Scientist: What are we working on? The target sequence is: MSTLTVRLLTGAALTASLLSALPAAPAAAVDTVLRLTITEPAPTGARMVVLTCDPAGGTHPRAAAACADLTRTGGRIVRGRSNAACTREYWPATGRAVGLWRGRIVRWSRTYSNLCELRAHTGAVFRF

The starting minibinder, 64 residues long, is: DEFIPDSGSGGAVFKKLLRIFKELYRTSDAATQERTKRIFRKKMIKYKGDPAEVDAEKAEVLAQ

Computed backbone of the complex, before any changes:
Amino acid sequence: MSTLTVRLLTGAALTASLLSALPAAPAAAVDTVLRLTITEPAPTGARMVVLTCDPAGGTHPRAAAACADLTRTGGRIVRGRSNAACTREYWPATGRAVGLWRGRIVRWSRTYSNLCELRAHTGAVFRF
Amino acid sequence: DEFIPDSGSGGAVFKKLLRIFKELYRTSDAATQERTKRIFRKKMIKYKGDPAEVDAEKAEVLAQ
Repeated sequence: MSTLTVRLLTGAALTASLLSALPAAPAAAVDTVLRLTITEPAPTGARMVVLTCDPAGGTHPRAAAACADLTRTGGRIVRGRSNAACTREYWPATGRAVGLWRGRIVRWSRTYSNLCELRAHTGAVFRF
Repeated sequence: DEFIPDSGSGGAVFKKLLRIFKELYRTSDAATQERTKRIFRKKMIKYKGDPAEVDAEKAEVLAQ
């Protein structure tokens, strides 16, 4: 009596979530946006770029090199002076940096005797 | 001198962040403006705690 055969469908859908071996997430992008200004006496005047890092970008013409310099120094704007041969011309160049480097507030300004000296002390950061 | 410590009242740090944000935003292209908004919002929330308040303050400072 009673011939109800229950057919068990053995289709276990293995949702094998392949935990695809996602490449390790790169080190979390840190917050970097800096406004960089060079000011020289009239008629030269001022110029300004924005630098972003990780990825390198903004309006800085050498953004990748500038970001690399900041990584090497741990965010310090001034590094050891290069051995660049600068003239002794006095045409003062003031560098200014304002913003965030990897979430840390940056506010820096320094005047050098000329632009060559500013760049000798700051590498690619002020090479624009 | 390159890094301003996060010492002092949270209100003083927040005001400093607003001033820096305004300065950067007004001198950036559209793509950098969007990145600047996100970066500064994230930092500012640590000091205000209320995202809606942060957004209102950012809008107010840009209207000046």

Colleague: The target is a subtilisin inhibitor domain-containing protein from Thermomonospora. All structures and binding outcomes here are computed, not measured.

The site spans target strands carrying Val33, Arg35, Val50 and Val98, and loops carrying Asp31, Leu100 and Ile105. The binder's N-terminal loop forms backbone hydrogen bonds with target Ile105 and Arg107, while its first two helices lie across the site. Both chains have an Arg35 and a Thr32.

Scientist: The starting design is our parent, the best so far, against which a step is judged. Does Ile39His, in the binder's second helix, disrupt association with the target?

Colleague: Yes, association is predicted to suffer. Ile39 rests against target Asp31 and Val33, whereas the histidine variant cannot be placed reliably. A polar ring may be a poor replacement for an aliphatic side chain beside that valine.

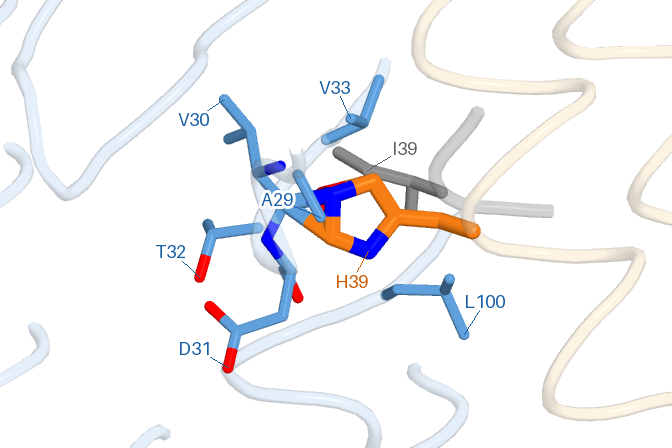
Ile39His near target Asp31, Val33 and Leu100, with the old side chain gray, the new one orange and target residues blue. These views use one predicted model apiece and draw its polar contacts as dashes; the discussion ignores those that don't recur across predictions.

Scientist: How do Asp6Tyr, in the N-terminal loop, and Thr27Ile, in the first helix, together change affinity?

Colleague: They probably lower it. Ile27 keeps threonine's contact with target Arg35 and adds target Met48 and Val50, while residue 6 only grazes target Ile105 either way. Binder Glu2, however, loses its packing and hydrogen bond with target Ile77. That may outweigh the gain, but neither substitution can be blamed alone.

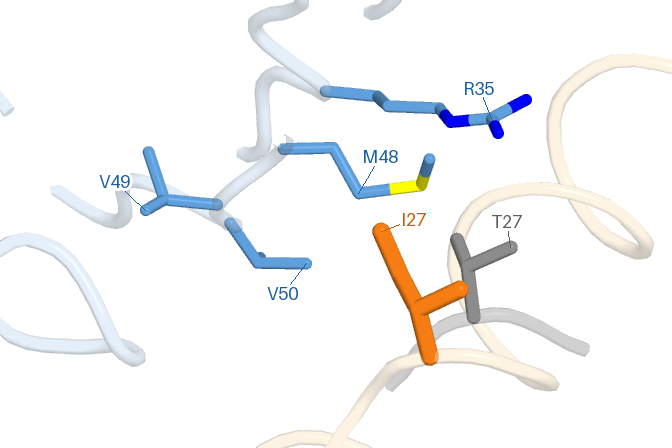
Thr27Ile with target Arg35, Met48 and Val50.

Scientist: Suppose Ile39Arg were introduced. What would happen to binding?

Colleague: It would probably weaken greatly. With target Asp31 nearby, one might expect a salt bridge, but no dependable bound arrangement emerges. The likely cost is isoleucine's hydrophobic fit against target Val33.

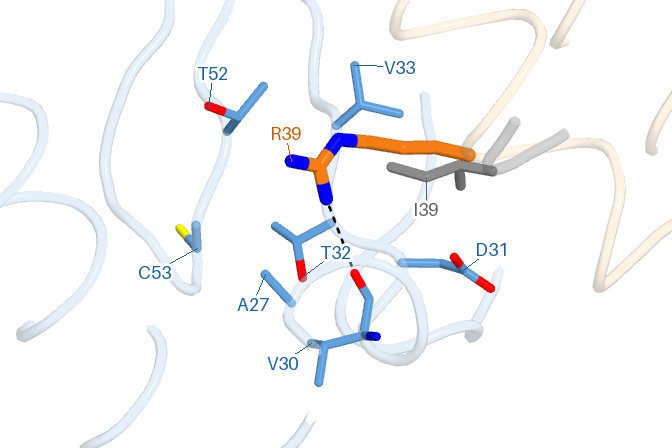
Ile39Arg with target Val30, Asp31 and Val33.

Scientist: If we make Ile39Glu, do we lose affinity?

Colleague: Yes, predicted affinity falls. Glu39 lies against target Val30 and Val33 but brings a negative charge close to target Asp31, which probably repels it. Binder Glu23 gains contact with target Val98, while binder Glu2 loses its hold on target Ile77.

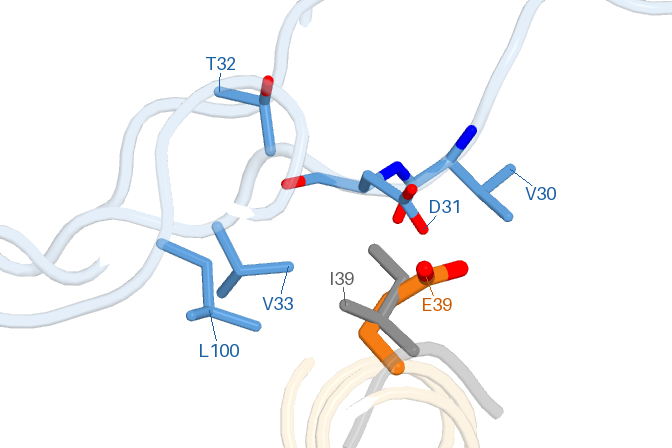
Ile39Glu with target Val30, Asp31 and Val33.

Scientist: Does Ile39Lys disrupt association?

Colleague: Yes, severely, according to the prediction. As with arginine, the binder's placement becomes too uncertain to read contacts from. Histidine and both signs of charge all do worse than isoleucine, suggesting that this spot needs nonpolar packing.

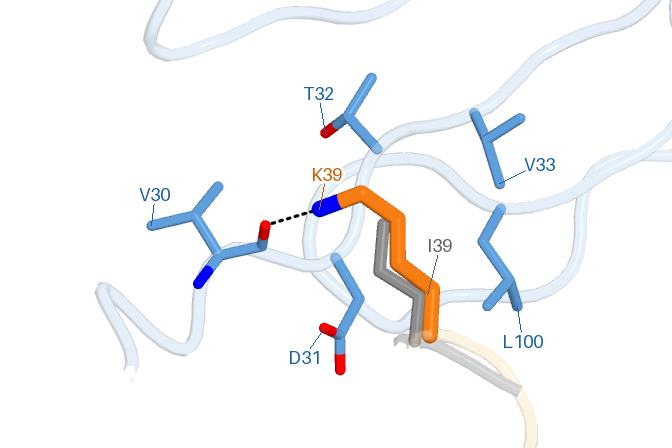
Ile39Lys with target Asp31, Val33 and Leu100.

Scientist: How does Phe40Tyr, one residue along, change affinity?

Colleague: It probably lowers it sharply. Phe40 sits against target Val33 and Leu100, and the tyrosine variant has no trustworthy docked position. The only addition is a hydroxyl, which may be costly to bury, or may simply not fit, among those hydrophobic side chains.

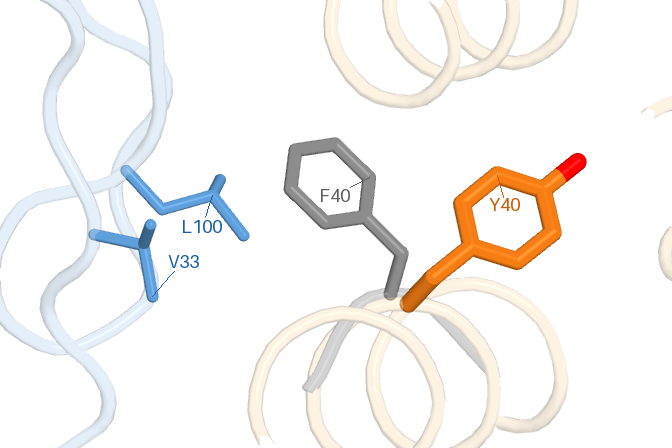
Phe40Tyr with target Val33 and Leu100.

Scientist: Suppose Leu24Val were introduced into the first helix. What would happen to binding?

Colleague: It would likely improve a great deal, and this becomes the parent. Leu24 presses on target Val33 and Arg35. The shorter valine only brushes them, along with target Val50, Val98 and Gly99, and binder Lys42 now packs against its salt-bridge partner, target Asp31. Lighter contact is no obvious explanation for so large a gain, but leucine may be a little too bulky for the helices to settle well.

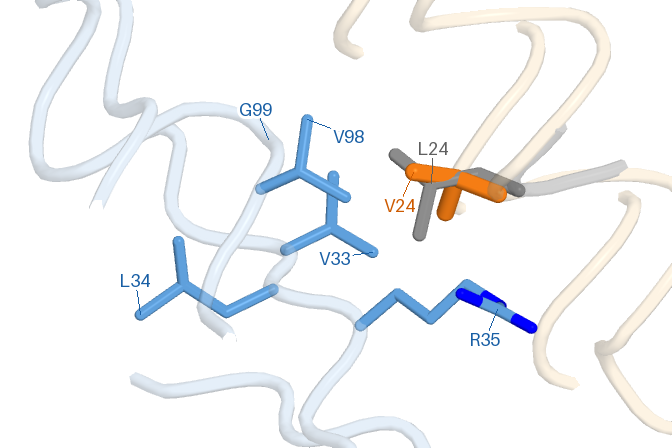
Leu24Val with target Val33, Arg35, Val98 and Gly99.

Scientist: If we make Thr36Ala in the second helix of that parent, do we lose affinity?

Colleague: Yes, it is expected to fall. Thr36 makes glancing contact with target Val33, and alanine makes none that persists. So small a change explains the loss only weakly.

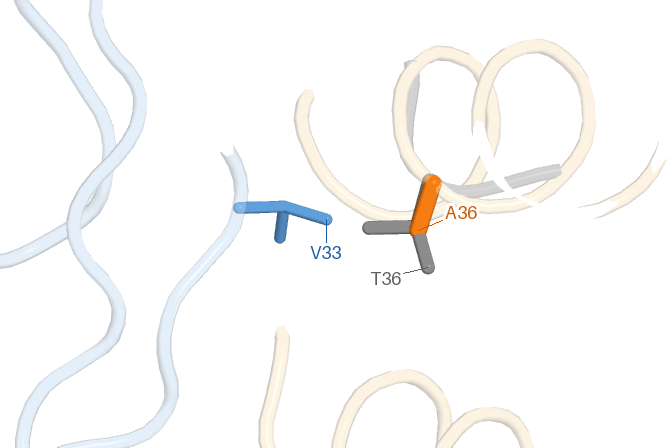
Thr36Ala with target Val33.

Scientist: Does Thr32Val, a turn earlier in that binder helix, disrupt association?

Colleague: Yes, modelled association weakens. Both side chains lie against target Val50, so the contacts don't show why. Valine has nearly the same shape, with a methyl replacing the hydroxyl, which hints that some polarity is useful here.

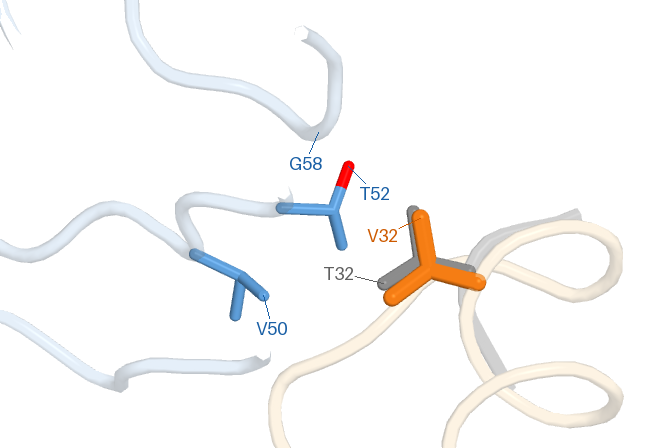
Binder Thr32Val with target Val50, Thr52 and Gly58.

Scientist: How does Arg35Phe, in the binder's second helix, change affinity?

Colleague: It probably lowers it. The arginine hydrogen-bonds to target Thr52 and to the backbone of target Cys53, Asp54 and Pro55. Phenylalanine meets target Val30, Val33 and Thr52, but its ring cannot donate those bonds. Elsewhere, binder Ile39 and Phe40 gain packing, while binder Lys42 and Lys43 lose some. The added hydrophobic contact apparently doesn't repay the lost polar network.

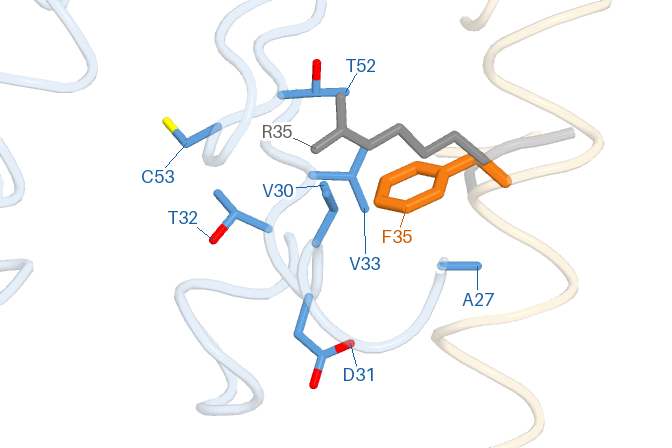
Binder Arg35Phe with target Val30, Val33, Thr52 and Cys53.

Scientist: Suppose Thr27Tyr were introduced. What would happen to binding?

Colleague: Probably little change at all, so the parent stays. In this parent, Thr27 contacts target Arg35 and Met48 and hydrogen-bonds to that arginine. Tyrosine keeps both contacts without the bond, and binder Thr32 comes away from target Val50. There seems to be room for a ring, but no benefit.

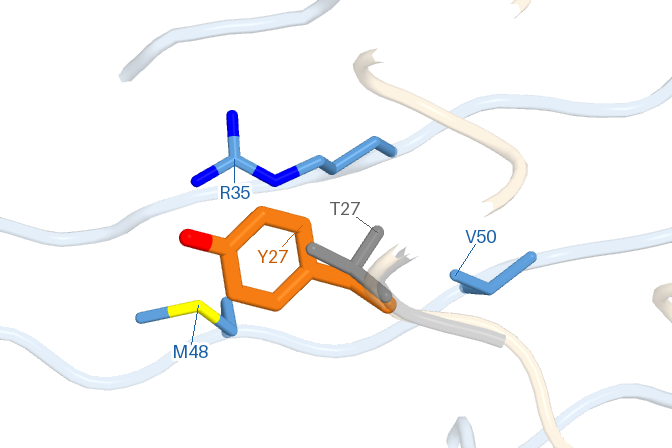
Thr27Tyr with target Arg35, Met48 and Val50.

Scientist: If we make Thr27Ala, do we lose affinity?

Colleague: No, we are predicted to gain it, and Ala27 joins Val24 in the parent. Alanine still reaches target Arg35 and Met48, so the hydrogen bond looks dispensable. Binder Ile39 gains contact with target Leu100, while binder Thr32 again leaves target Val50. Alanine favors a helix more than threonine or tyrosine does, and that, or a closer fit, may explain the gain.

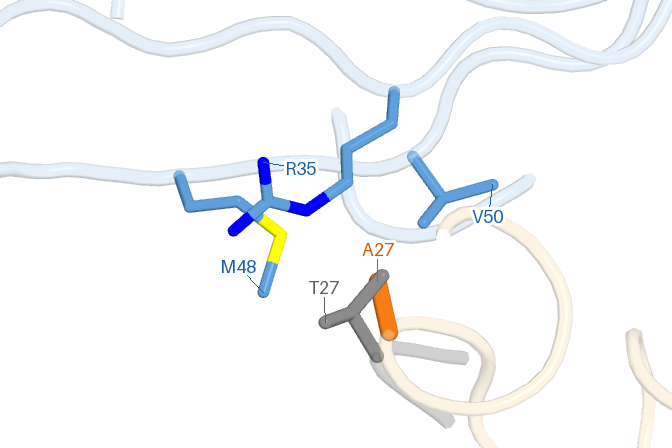
Thr27Ala with target Arg35, Met48 and Val50.

Scientist: Does Val24Ala disrupt association?

Colleague: Yes, the computed loss is large. In the current parent, Val24 nestles against target Val33 and Val98, whereas alanine only skims target Val33, Arg35 and Val50. Binder Ile39 and Lys43 also lose packing with target Leu100 and Gly103, respectively. Position 24 appears to need a particular size, with leucine too large and alanine too small.

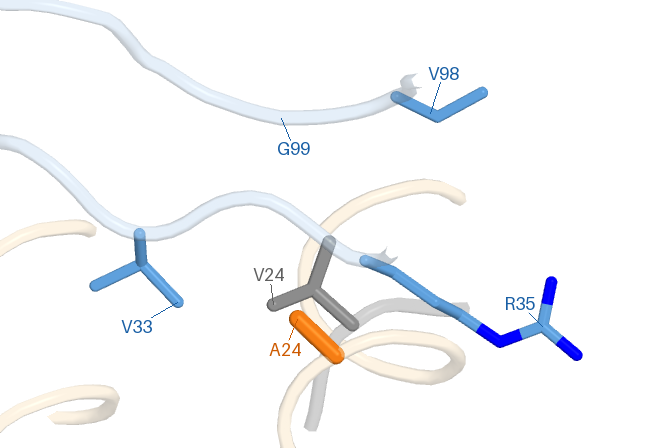
Val24Ala with target Val33, Arg35 and Val98.

Scientist: How does Asp6Leu, combined with Leu17Trp in the first helix, change affinity?

Colleague: It probably lowers it greatly. Leu6 and binder Ile20 both gain contact with target Ile105, and Trp17 reaches target Leu100 as well as the Ile105 that leucine already touches. But binder Ile39 and Lys43 both lose target Leu100. The big indole may crowd the second helix off it, though this step cannot separate the two substitutions.

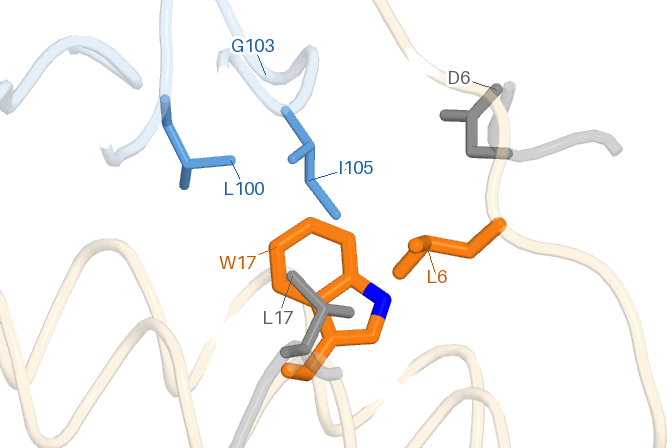
Leu17Trp and Asp6Leu with target Leu100, Gly103 and Ile105.

Scientist: Suppose Asp6Glu were introduced along with Ser28Ala, in the loop after the first helix. What would happen to binding?

Colleague: It would likely improve, and both pass into the parent. Asp6 has no lasting target contact, but the longer glutamate reaches target Ile105. Ala28 sits against target Val50, which serine hardly touches, although binder Ile39 loses target Leu100. An extra methylene and a less polar side chain plausibly suit these hydrophobic partners, but either substitution, or both, could be responsible.

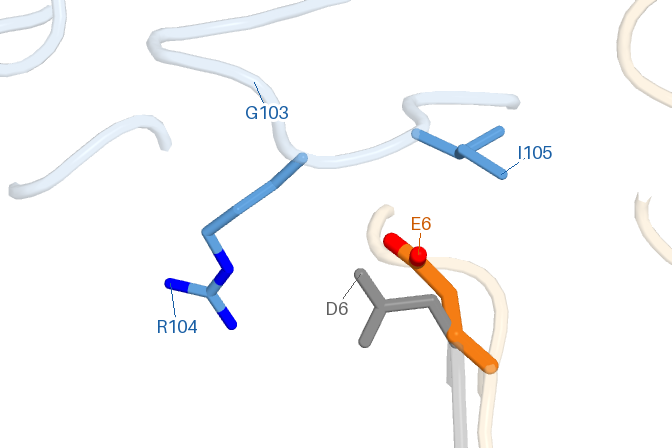
Asp6Glu with target Gly103, Arg104 and Ile105.

Scientist: If we make Thr36Ala in this parent, do we lose affinity?

Colleague: No, predicted affinity is about the same, and the parent retains Thr36. This time alanine, like threonine, brushes target Val33, and binder Glu6 gains a hydrogen bond to the backbone of target Ile105. The same substitution hurts in an earlier parent, so its cost seems to depend on the surrounding sequence.

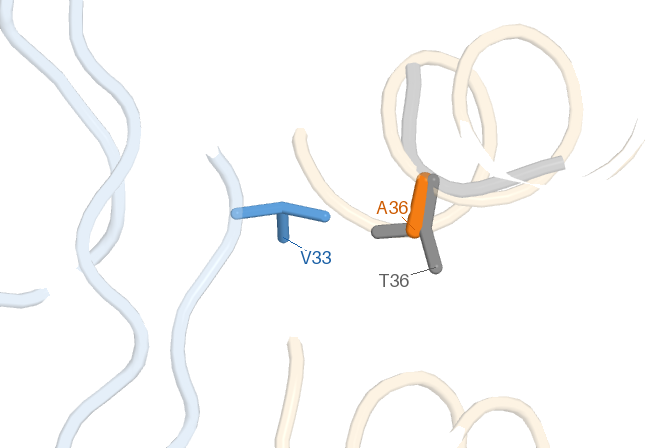
Thr36Ala with target Val33.

Scientist: Does Ala30Pro, at the start of the second helix, disrupt association?

Colleague: No, modelled association is essentially unaffected, and the parent stands. Neither residue engages the target, and proline is often tolerated in a helix's first turn. Binder Arg19 is no longer close to the like-charged target Arg107, without evident benefit.

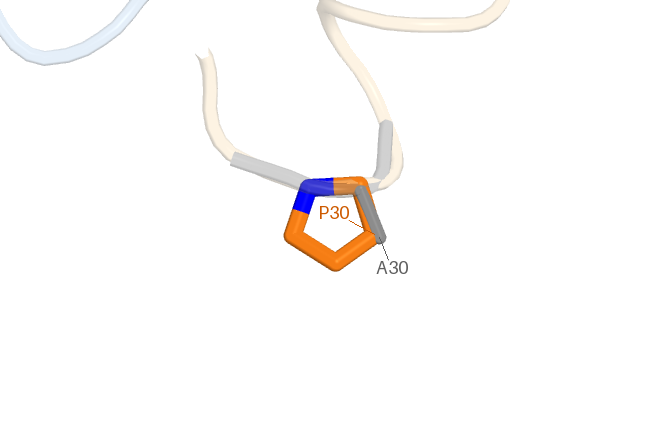
Ala30Pro, with no target residue near enough to draw.

Scientist: How does Lys37Ala, also in the second helix, change affinity?

Colleague: It probably leaves it unchanged, so it isn't carried forward. Neither side chain has a stable partner on the target. Binder Thr36 settles against target Val33, apparently to little effect.

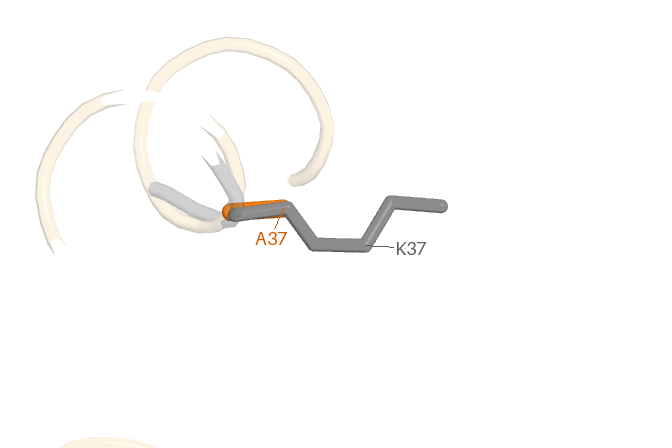
Lys37Ala, with no target residue close enough to show.

Scientist: Suppose Lys15Gln, in the first helix, and Glu60Lys, in the third, were introduced. What would happen to binding?

Colleague: Probably very little, and the parent is unchanged. Neither position makes sustained contact with the target before or after. Binder Arg19 again parts from target Arg107, with no clear reward.

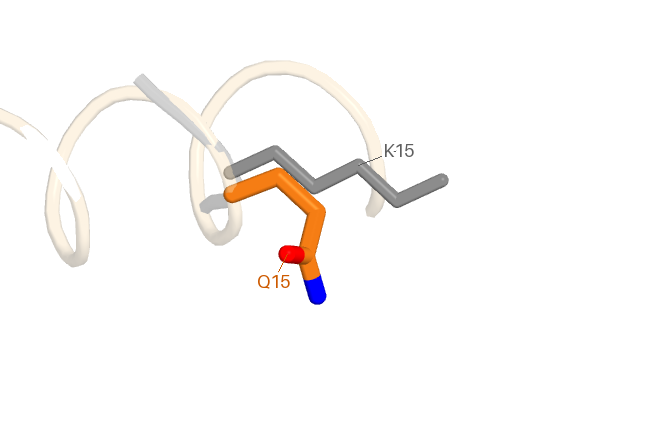
Lys15Gln, with no target residue near enough to draw.

Scientist: Which design comes out best overall?

Colleague: The one carrying Asp6Glu, Leu24Val, Thr27Ala and Ser28Ala. It is predicted to bind far better than the start, and its interface is modelled with confidence. Its sequence is: DEFIPESGSGGAVFKKLLRIFKEVYRAADAATQERTKRIFRKKMIKYKGDPAEVDAEKAEVLAQ

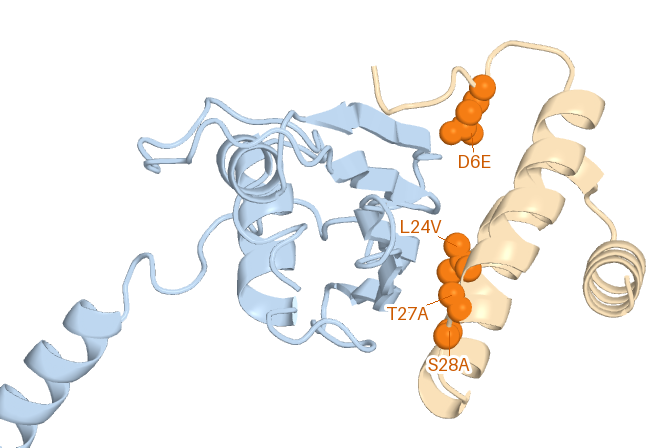
The final complex, with the target pale blue, the binder pale orange and the side chains that differ from the start as orange spheres.

Scientist: So what does this target want from a binder?

Colleague: The predictions favor modest nonpolar side chains where the first helix meets the target's strands: valine at binder position 24, against target Val33, and alanine at 27, against target Arg35 and Met48. Binder Glu6 and Ala28 are favored as a pair, touching target Ile105 and Val50.

On the second helix, they favor keeping hydrophobic Ile39 and Phe40 over target Val33, threonine at 32, and binder Arg35 for its hydrogen bonds to the target stretch from Thr52 to Pro55. The modelled interface also includes the backbone pairing of binder Glu2 and Ile4, the packing of binder Phe3, and salt bridges from binder Glu23 to target Arg35 and Arg96 and from binder Lys42 to target Asp31, though no step substitutes those residues.

They disfavor charge or histidine at binder position 39, tyrosine at 40, phenylalanine at 35, leucine or alanine in place of Val24, and Trp17 combined with Leu6. The substitutions away from the interface change little. Extra contact at one position is no promise of better predicted binding, especially when other contacts give way to it.